# Fitting a minibinder to a beta-sheet face of a YscD cytoplasmic domain-containing protein

An exposed beta sheet asks a binder to cover nonpolar patches while accommodating the charged and hydrogen-bonding groups between them. On this target, a YscD cytoplasmic domain-containing protein from Gammaproteobacteria, methionines, a cysteine and a proline lay among glutamates, threonines and histidines. All structures and outcomes here were computed, and none was confirmed by experiment.

Target sequence: MGSAAHNRILHTITPFPLHRHFQRESRQPCPYARFIILSAPLRGLEMVLKPHKDQNHWSLGSASGVDFYIRDPGLLAYHLCIEHSEDQWMITTHPDSEGCIVNGEPMEMAVIEDGDRLIVGRFELVFLEGACT

Starting binder, 71 residues: EIILDKVIKFKNGNLRFIINGKIYDLDFSKSDKAKAYDEDGKVIARVLRLKSGSYFIALFDGDRILIIVVQ

The binder made most of its contacts through strands 5, 6 and 7. Outside them, its K35 formed a salt bridge with target E108, and its S52 and Q71 hydrogen-bonded to target E86. Every substitution below was made in the binder, on the best design so far.

## Trial 1: R to T at position 46

R46, on strand 5, hydrogen-bonded to target T92 and the backbones of T93 and E108, and lay against E108 and M109. With threonine, the binder was expected to bind far less tightly, so arginine stayed. No reliable pose emerged, perhaps because threonine was too short to span this patch.

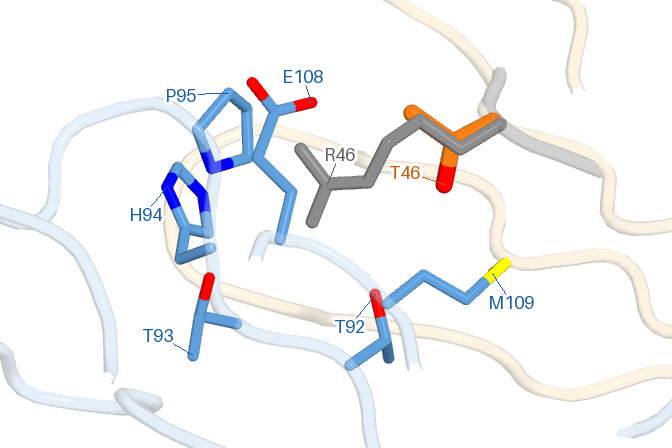
R to T at position 46, with the old side chain gray, the new one orange and target residues, including T92, E108 and M109, blue. Each close-up shows one of several predicted models, with close polar atoms joined by dashes; the text counts only contacts that most of the models share.

## Trial 2: I to M at position 68

I68, on strand 7, had no consistent target contact. With methionine in place, the binder plausibly bound better in the prediction, and the substitution was carried forward. M68 only grazed target E83, but the pose shifted: binder I67 gained target H57, while binder I65 lost target L80. The benefit may have come from this repositioning.

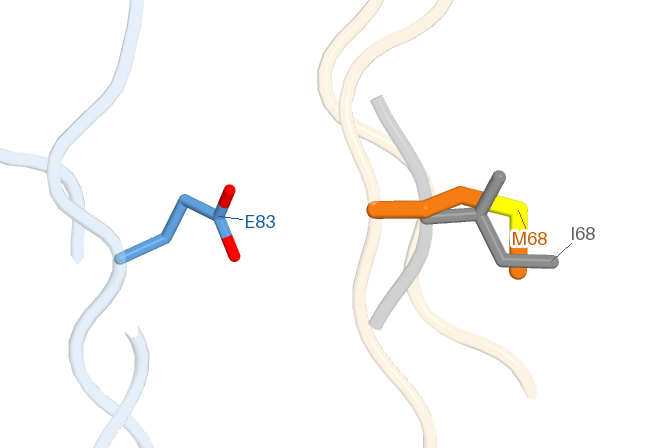
I to M at position 68, beside target E83.

## Trial 3: I to R at position 67

I67, on strand 7, rested on target H57, C81 and E83. With arginine, predicted association was disfavored relative to the best design so far. R67 kept H57 and C81, adding a hydrogen bond to H57 and a salt bridge to E83. However, binder F56 lost target I91 and binder V69 lost target E83, suggesting that the long side chain disturbed nearby packing.

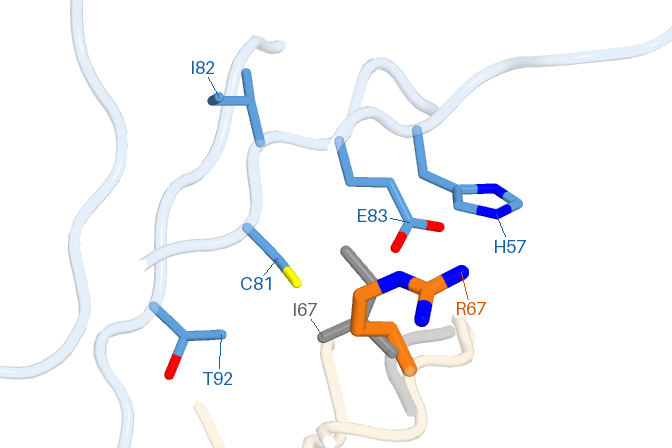
I to R at position 67, with target H57, C81 and E83.

## Trial 4: I to N at position 67

Asparagine next replaced the same isoleucine over target H57, C81 and E83. The binder was expected to bind far less tightly and could not be placed with confidence. Asparagine's polar amide and low strand propensity may have made it a poor cover for C81.

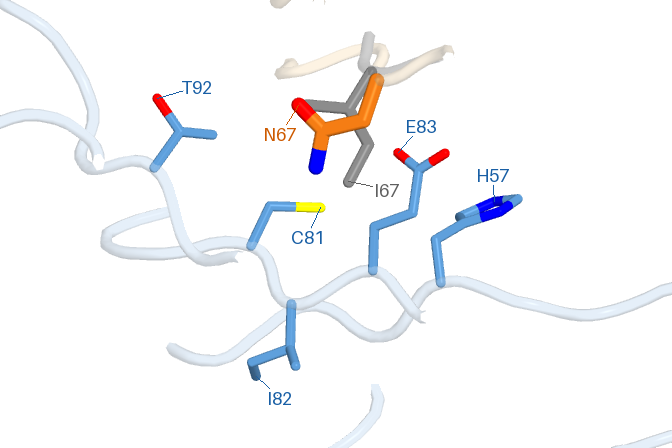
I to N at position 67, with target H57, C81 and E83.

## Trial 5: L to M at position 50

L50, on strand 5, touched target M90. With methionine, the modelled binder plausibly bound worse, and leucine stayed. M50 still met M90, but the pose moved and binder I67 lost target E83. Branched leucine may have held the position more firmly than flexible methionine.

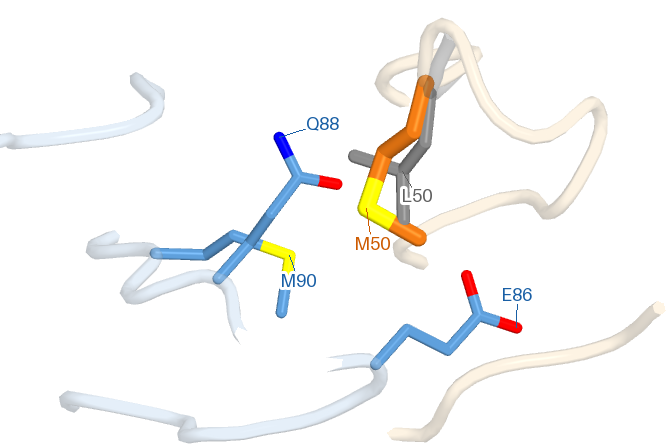
L to M at position 50 near target E86, Q88 and M90, with the old binder laid onto the new pose.

## Trial 6: F to Y at position 56

F56, on strand 6, sat among target E83, M90, I91, T92 and M109. With tyrosine, computed association was strongly disfavored, so phenylalanine remained. The pose shifted, Y56 lost target T92, and binder I67 lost target H57. The added hydroxyl was apparently hard to accommodate in this version of the binder.

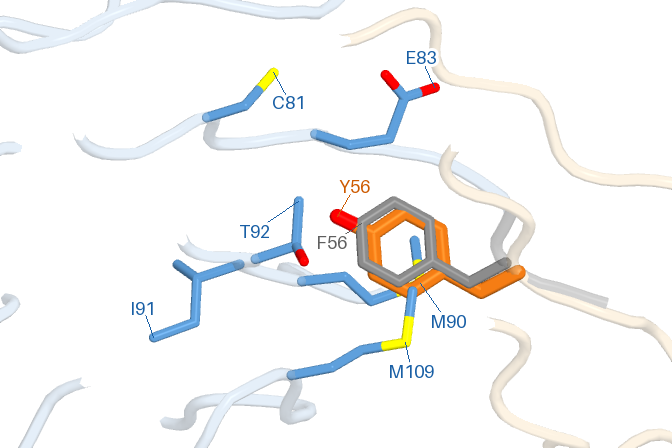
F to Y at position 56, among target M90, T92 and M109.

## Trial 7: I to P at position 67

I67 still lay against target H57, C81 and E83. With proline, the binder was expected to bind more tightly, and this became the best design so far. P67 kept H57 and C81 in a shifted pose. Binder L4 and K6 reached target P15 and T12, respectively, and binder V7 formed a backbone-to-backbone hydrogen bond with target I13. Proline often disrupts strands, but its compact ring may have suited this spot.

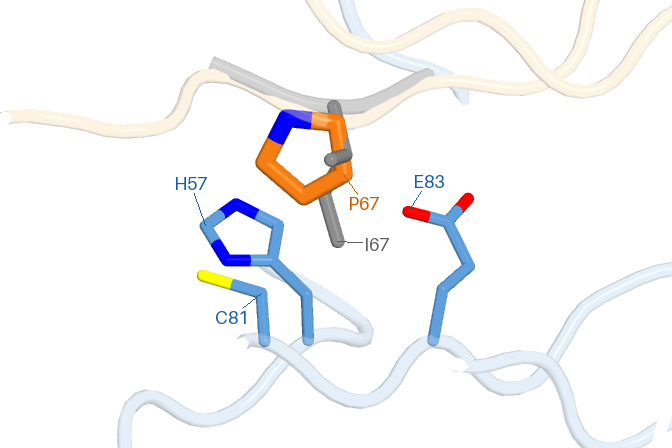
I to P at position 67 near target H57, C81 and E83, with the old binder laid onto the new pose.

## Trial 8: E to R at position 1 and M to K at position 68

Binder E1, in a loop, had no steady contact, while M68 brushed target P15 and E83. With both substitutions, the binder plausibly bound better in the model, and both were kept. R1 made no steady contact either, and the backbone of K68 hydrogen-bonded to target E83. The recent contacts of binder L4, K6 and V7 disappeared, so they seemed dispensable. Added positive charge may have suited this glutamate-rich site, but neither substitution could be credited alone.

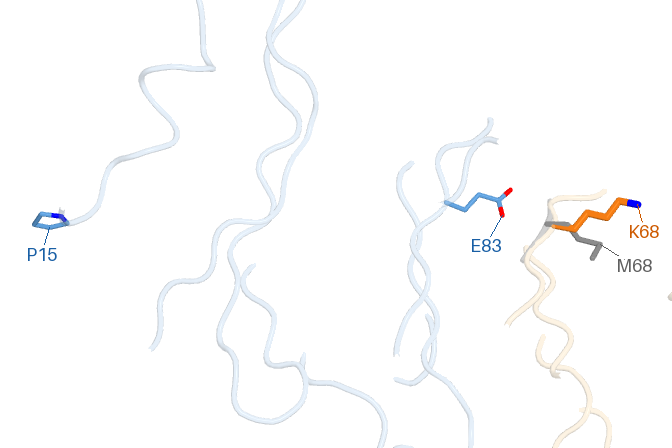
M to K at position 68, with target P15 and E83.

## Trial 9: V to I at position 69

V69, on strand 7, touched target S85 and M90. With isoleucine, predicted association was about level with the best design so far, and valine stayed. I69 met the same partners, while binder K68 lost its bond to target E83. The extra carbon seemed to add little.

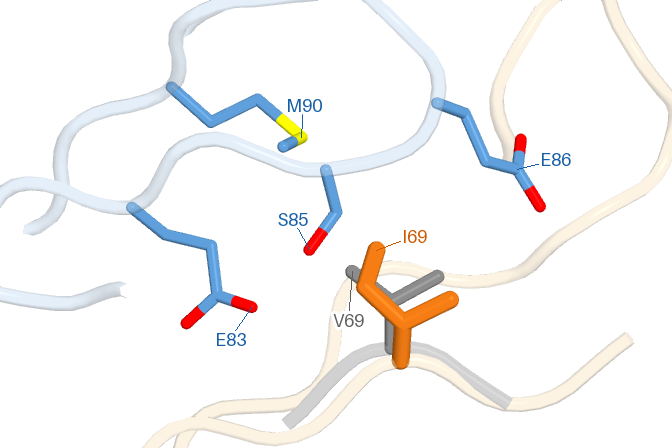
V to I at position 69, near target S85 and M90.

## Trial 10: K to E at position 68 and V to M at position 69

K68 bonded through its backbone to target E83, and V69 covered target S85 and M90. With this pair of substitutions, the binder was expected to bind less tightly. E68 only skimmed E83, M69 added target E86, and binder F56 lost target I91. Repulsion between glutamates was one possible cause, and methionine's extra length another.

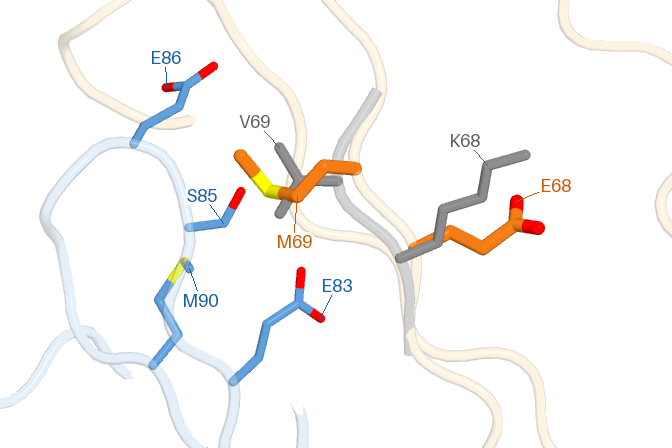
K to E at position 68 and V to M at position 69, with target E83, S85, E86 and M90.

## Trial 11: R to W at position 46

R46 supplied hydrogen bonds to target T92, T93 and E108. With tryptophan, the modelled binder plausibly bound worse. W46 lay against target T92, P95, E108 and M109 without those bonds, and neighboring contacts rearranged, with binder L48 losing target A110 and binder F56 losing target T92. The bulky ring may have crowded its neighbors.

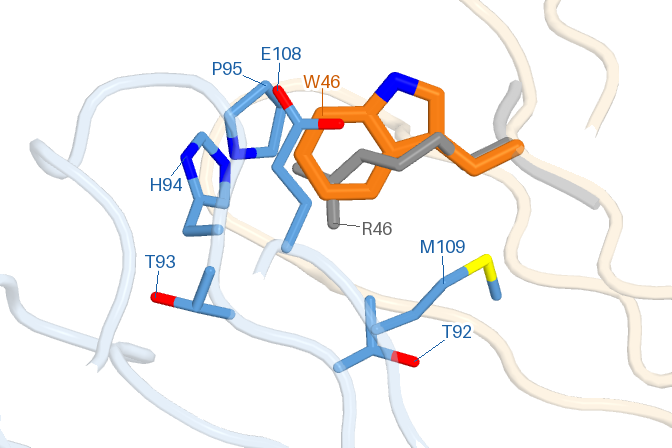
R to W at position 46, with target T92, P95, E108 and M109.

## Trial 12: F to L at position 60

F60, on strand 6, covered target loop residues H94 and P95. With leucine, computed association was disfavored. L60 retained only P95, while binder R46 traded its packing and backbone bond with target E108 for a salt bridge. The broad aromatic face probably covered this loop better.

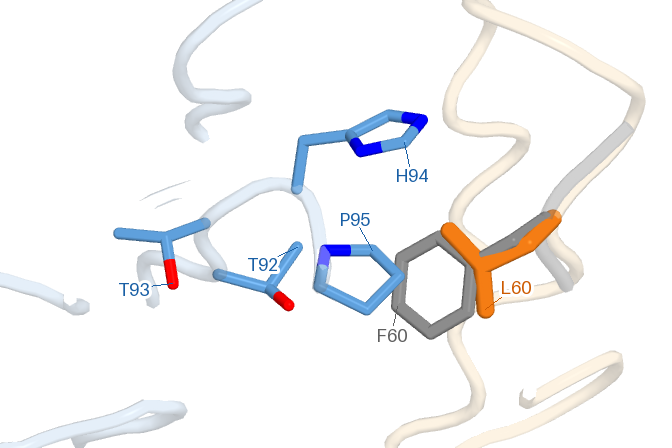
F to L at position 60, near target H94 and P95.

## Trial 13: R to Y at position 46 and F to Y at position 56

Binder R46 and F56 both contacted target T92 and M109 from adjacent strands. With two tyrosines, the binder was expected to bind about as tightly, and the pair was not adopted. Y46 rested on target T92, P95, E108 and M109, and Y56 hydrogen-bonded to T92. Binder K33 bonded to the backbone of target M109, and binder F60 and I65 reached T92, but binder L50 and V69 lost target M90. Gains and losses may have cancelled.

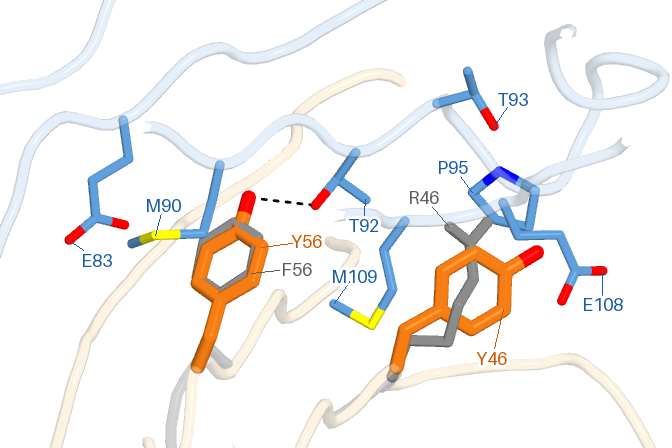
R to Y at position 46 and F to Y at position 56, with target M90, T92, P95 and M109.

## Trial 14: D to L at position 63

D63, in a binder loop, made only glancing contact with target A77, Y78 and H94. With leucine, the binder plausibly bound much the same in the prediction, so aspartate stayed. L63 was equally peripheral, which probably explained why its chemistry mattered little.

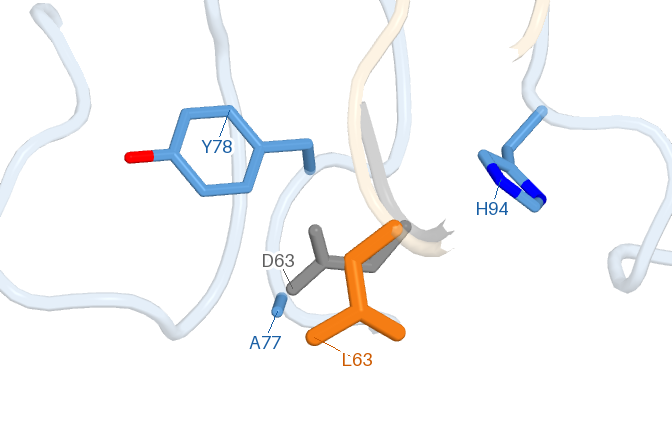
D to L at position 63, near target A77, Y78 and H94.

## Trial 15: R to F at position 46 and P to I at position 67

R46 bonded to target T92, T93 and E108, while P67 sat on target H57 and C81. With both replaced, predicted association was strongly disfavored. F46 touched target P95, E108 and M109 but not T92, and I67 exchanged H57 for target E83. Binder K68 and V69 lost their contacts, although binder K33 and D63 gained some. Both ends of the interface may have suffered, and the blame could not be divided.

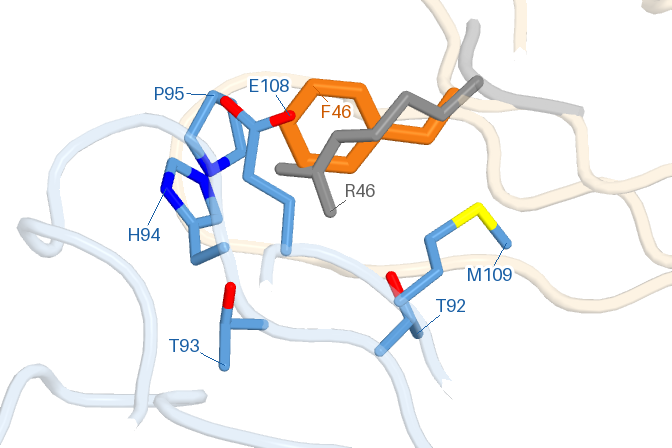
R to F at position 46, with target T92, P95, E108 and M109.

## Trial 16: P to Q at position 67

Glutamine replaced the proline covering target H57 and C81. The binder was expected to bind less tightly. Q67 hydrogen-bonded to target E83 and the backbone of I82 but left both of proline's partners. Binder K68 and Q71 lost their hydrogen bonds, and binder F60 lost target H94. The new bonds apparently did not repay these losses.

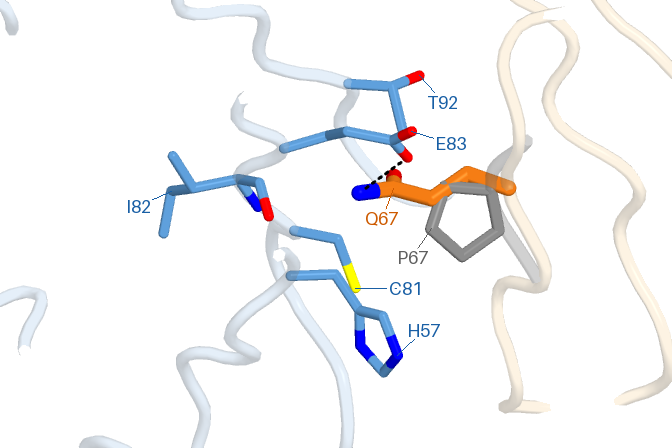
P to Q at position 67, with target H57, C81, I82 and E83.

## Trial 17: L to G at position 48 and R to W at position 64

L48, on strand 5, lay against target M109 and A110, and R64, on strand 7, against target Y78. With both substitutions, the modelled binder plausibly bound far worse and had no dependable pose. Glycine could have removed packing and loosened the strand, but tryptophan's part was not tested separately.

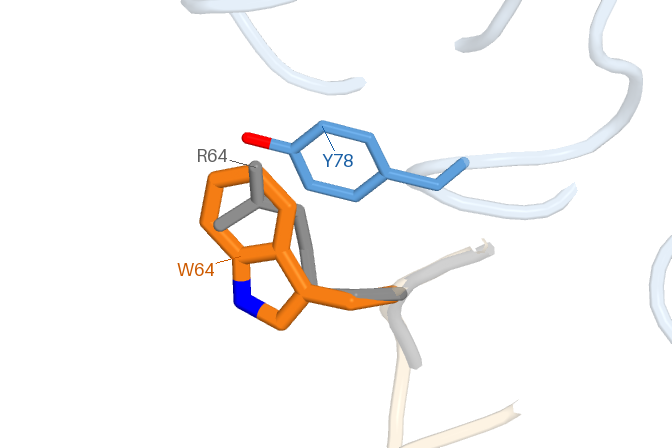
R to W at position 64, beside target Y78.

## Trial 18: P to T at position 67

Threonine took the place of proline over target H57 and C81. Computed association was roughly on par with the best design so far, and proline stayed. T67 kept C81, lost H57 and hydrogen-bonded to target E83. Polarity thus seemed acceptable in a small, strand-friendly residue that still covered C81.

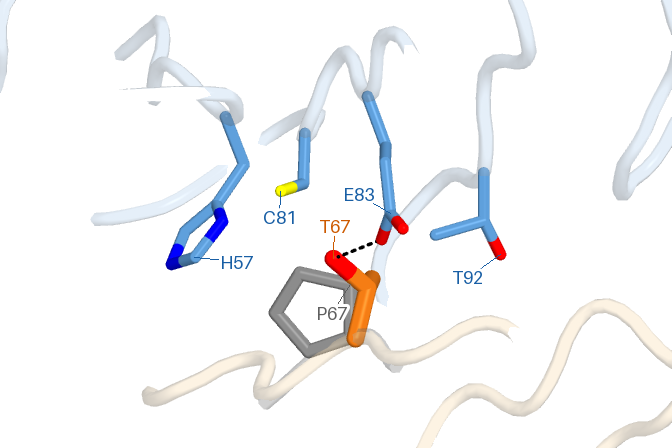
P to T at position 67, with target H57, C81 and E83.

## Trial 19: F to Y at position 56

F56 still contacted target E83, M90, I91, T92 and M109, now in a binder carrying R1, P67 and K68. With tyrosine, the binder was expected to bind about as tightly, and phenylalanine was retained. Y56 kept all those partners. Binder R46 gained a salt bridge to target E108, while binder L50 and V69 lost target M90 and binder F60 lost target H94. The contrast with trial 6 suggested that the hydroxyl's cost depended on the surrounding sequence and pose.

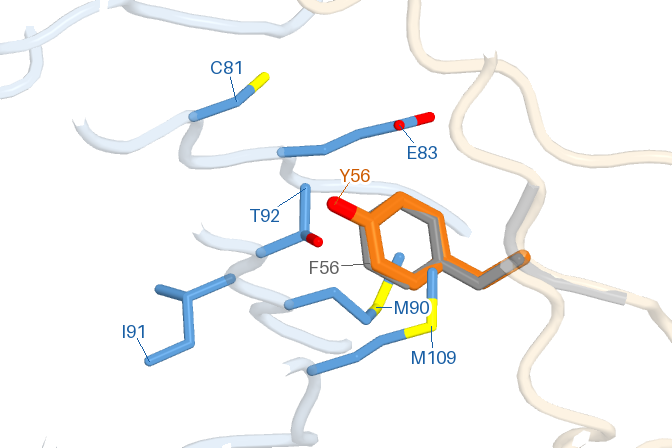
F to Y at position 56, among target E83, M90, I91, T92 and M109.

## The final design: R1, P67 and K68

The best design overall came from trial 8. It carried E to R at position 1, I to P at position 67 and I to K at position 68, and it ranked far above the start, with a confidently predicted interface.

Final sequence: RIILDKVIKFKNGNLRFIINGKIYDLDFSKSDKAKAYDEDGKVIARVLRLKSGSYFIALFDGDRILPKVVQ

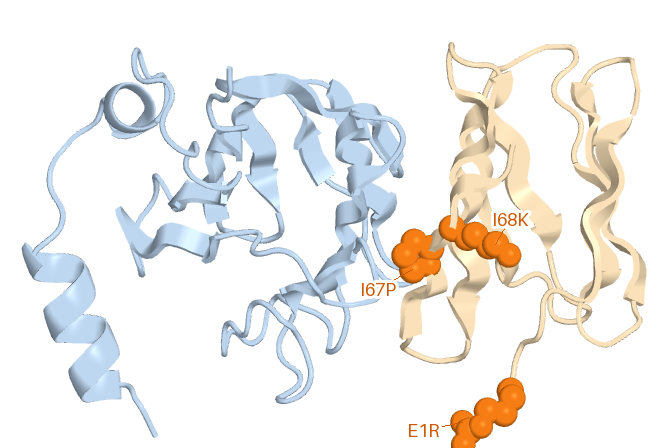
The final complex, with the target pale blue, the binder pale orange and side chains that differ from the start as orange spheres.

## What this target wants from a binder

The predictions favored a nonpolar core of binder L48, L50 and F56 over target M90 and M109, with aromatic F60 against target H94 and P95. At binder position 46, they favored long, hydrogen-bonding arginine, although tyrosine was tolerated alongside Y56. Position 67 was best served by compact proline or threonine over target C81. Lysine at 68 was favored together with arginine at 1, and valine or isoleucine suited 69. Polar contacts to target E86 and E108 lined the rim.

The predictions argued against threonine or tryptophan at binder position 46, methionine at 50, leucine at 60, and arginine, asparagine or glutamine at 67. Tyrosine at 56 was neutral at best. Binder G48 with W64, E68 with M69, and F46 with I67 were disfavored as pairs. Overall, the predictions gave little reason to trade established packing for an extra side-chain hydrogen bond or salt bridge.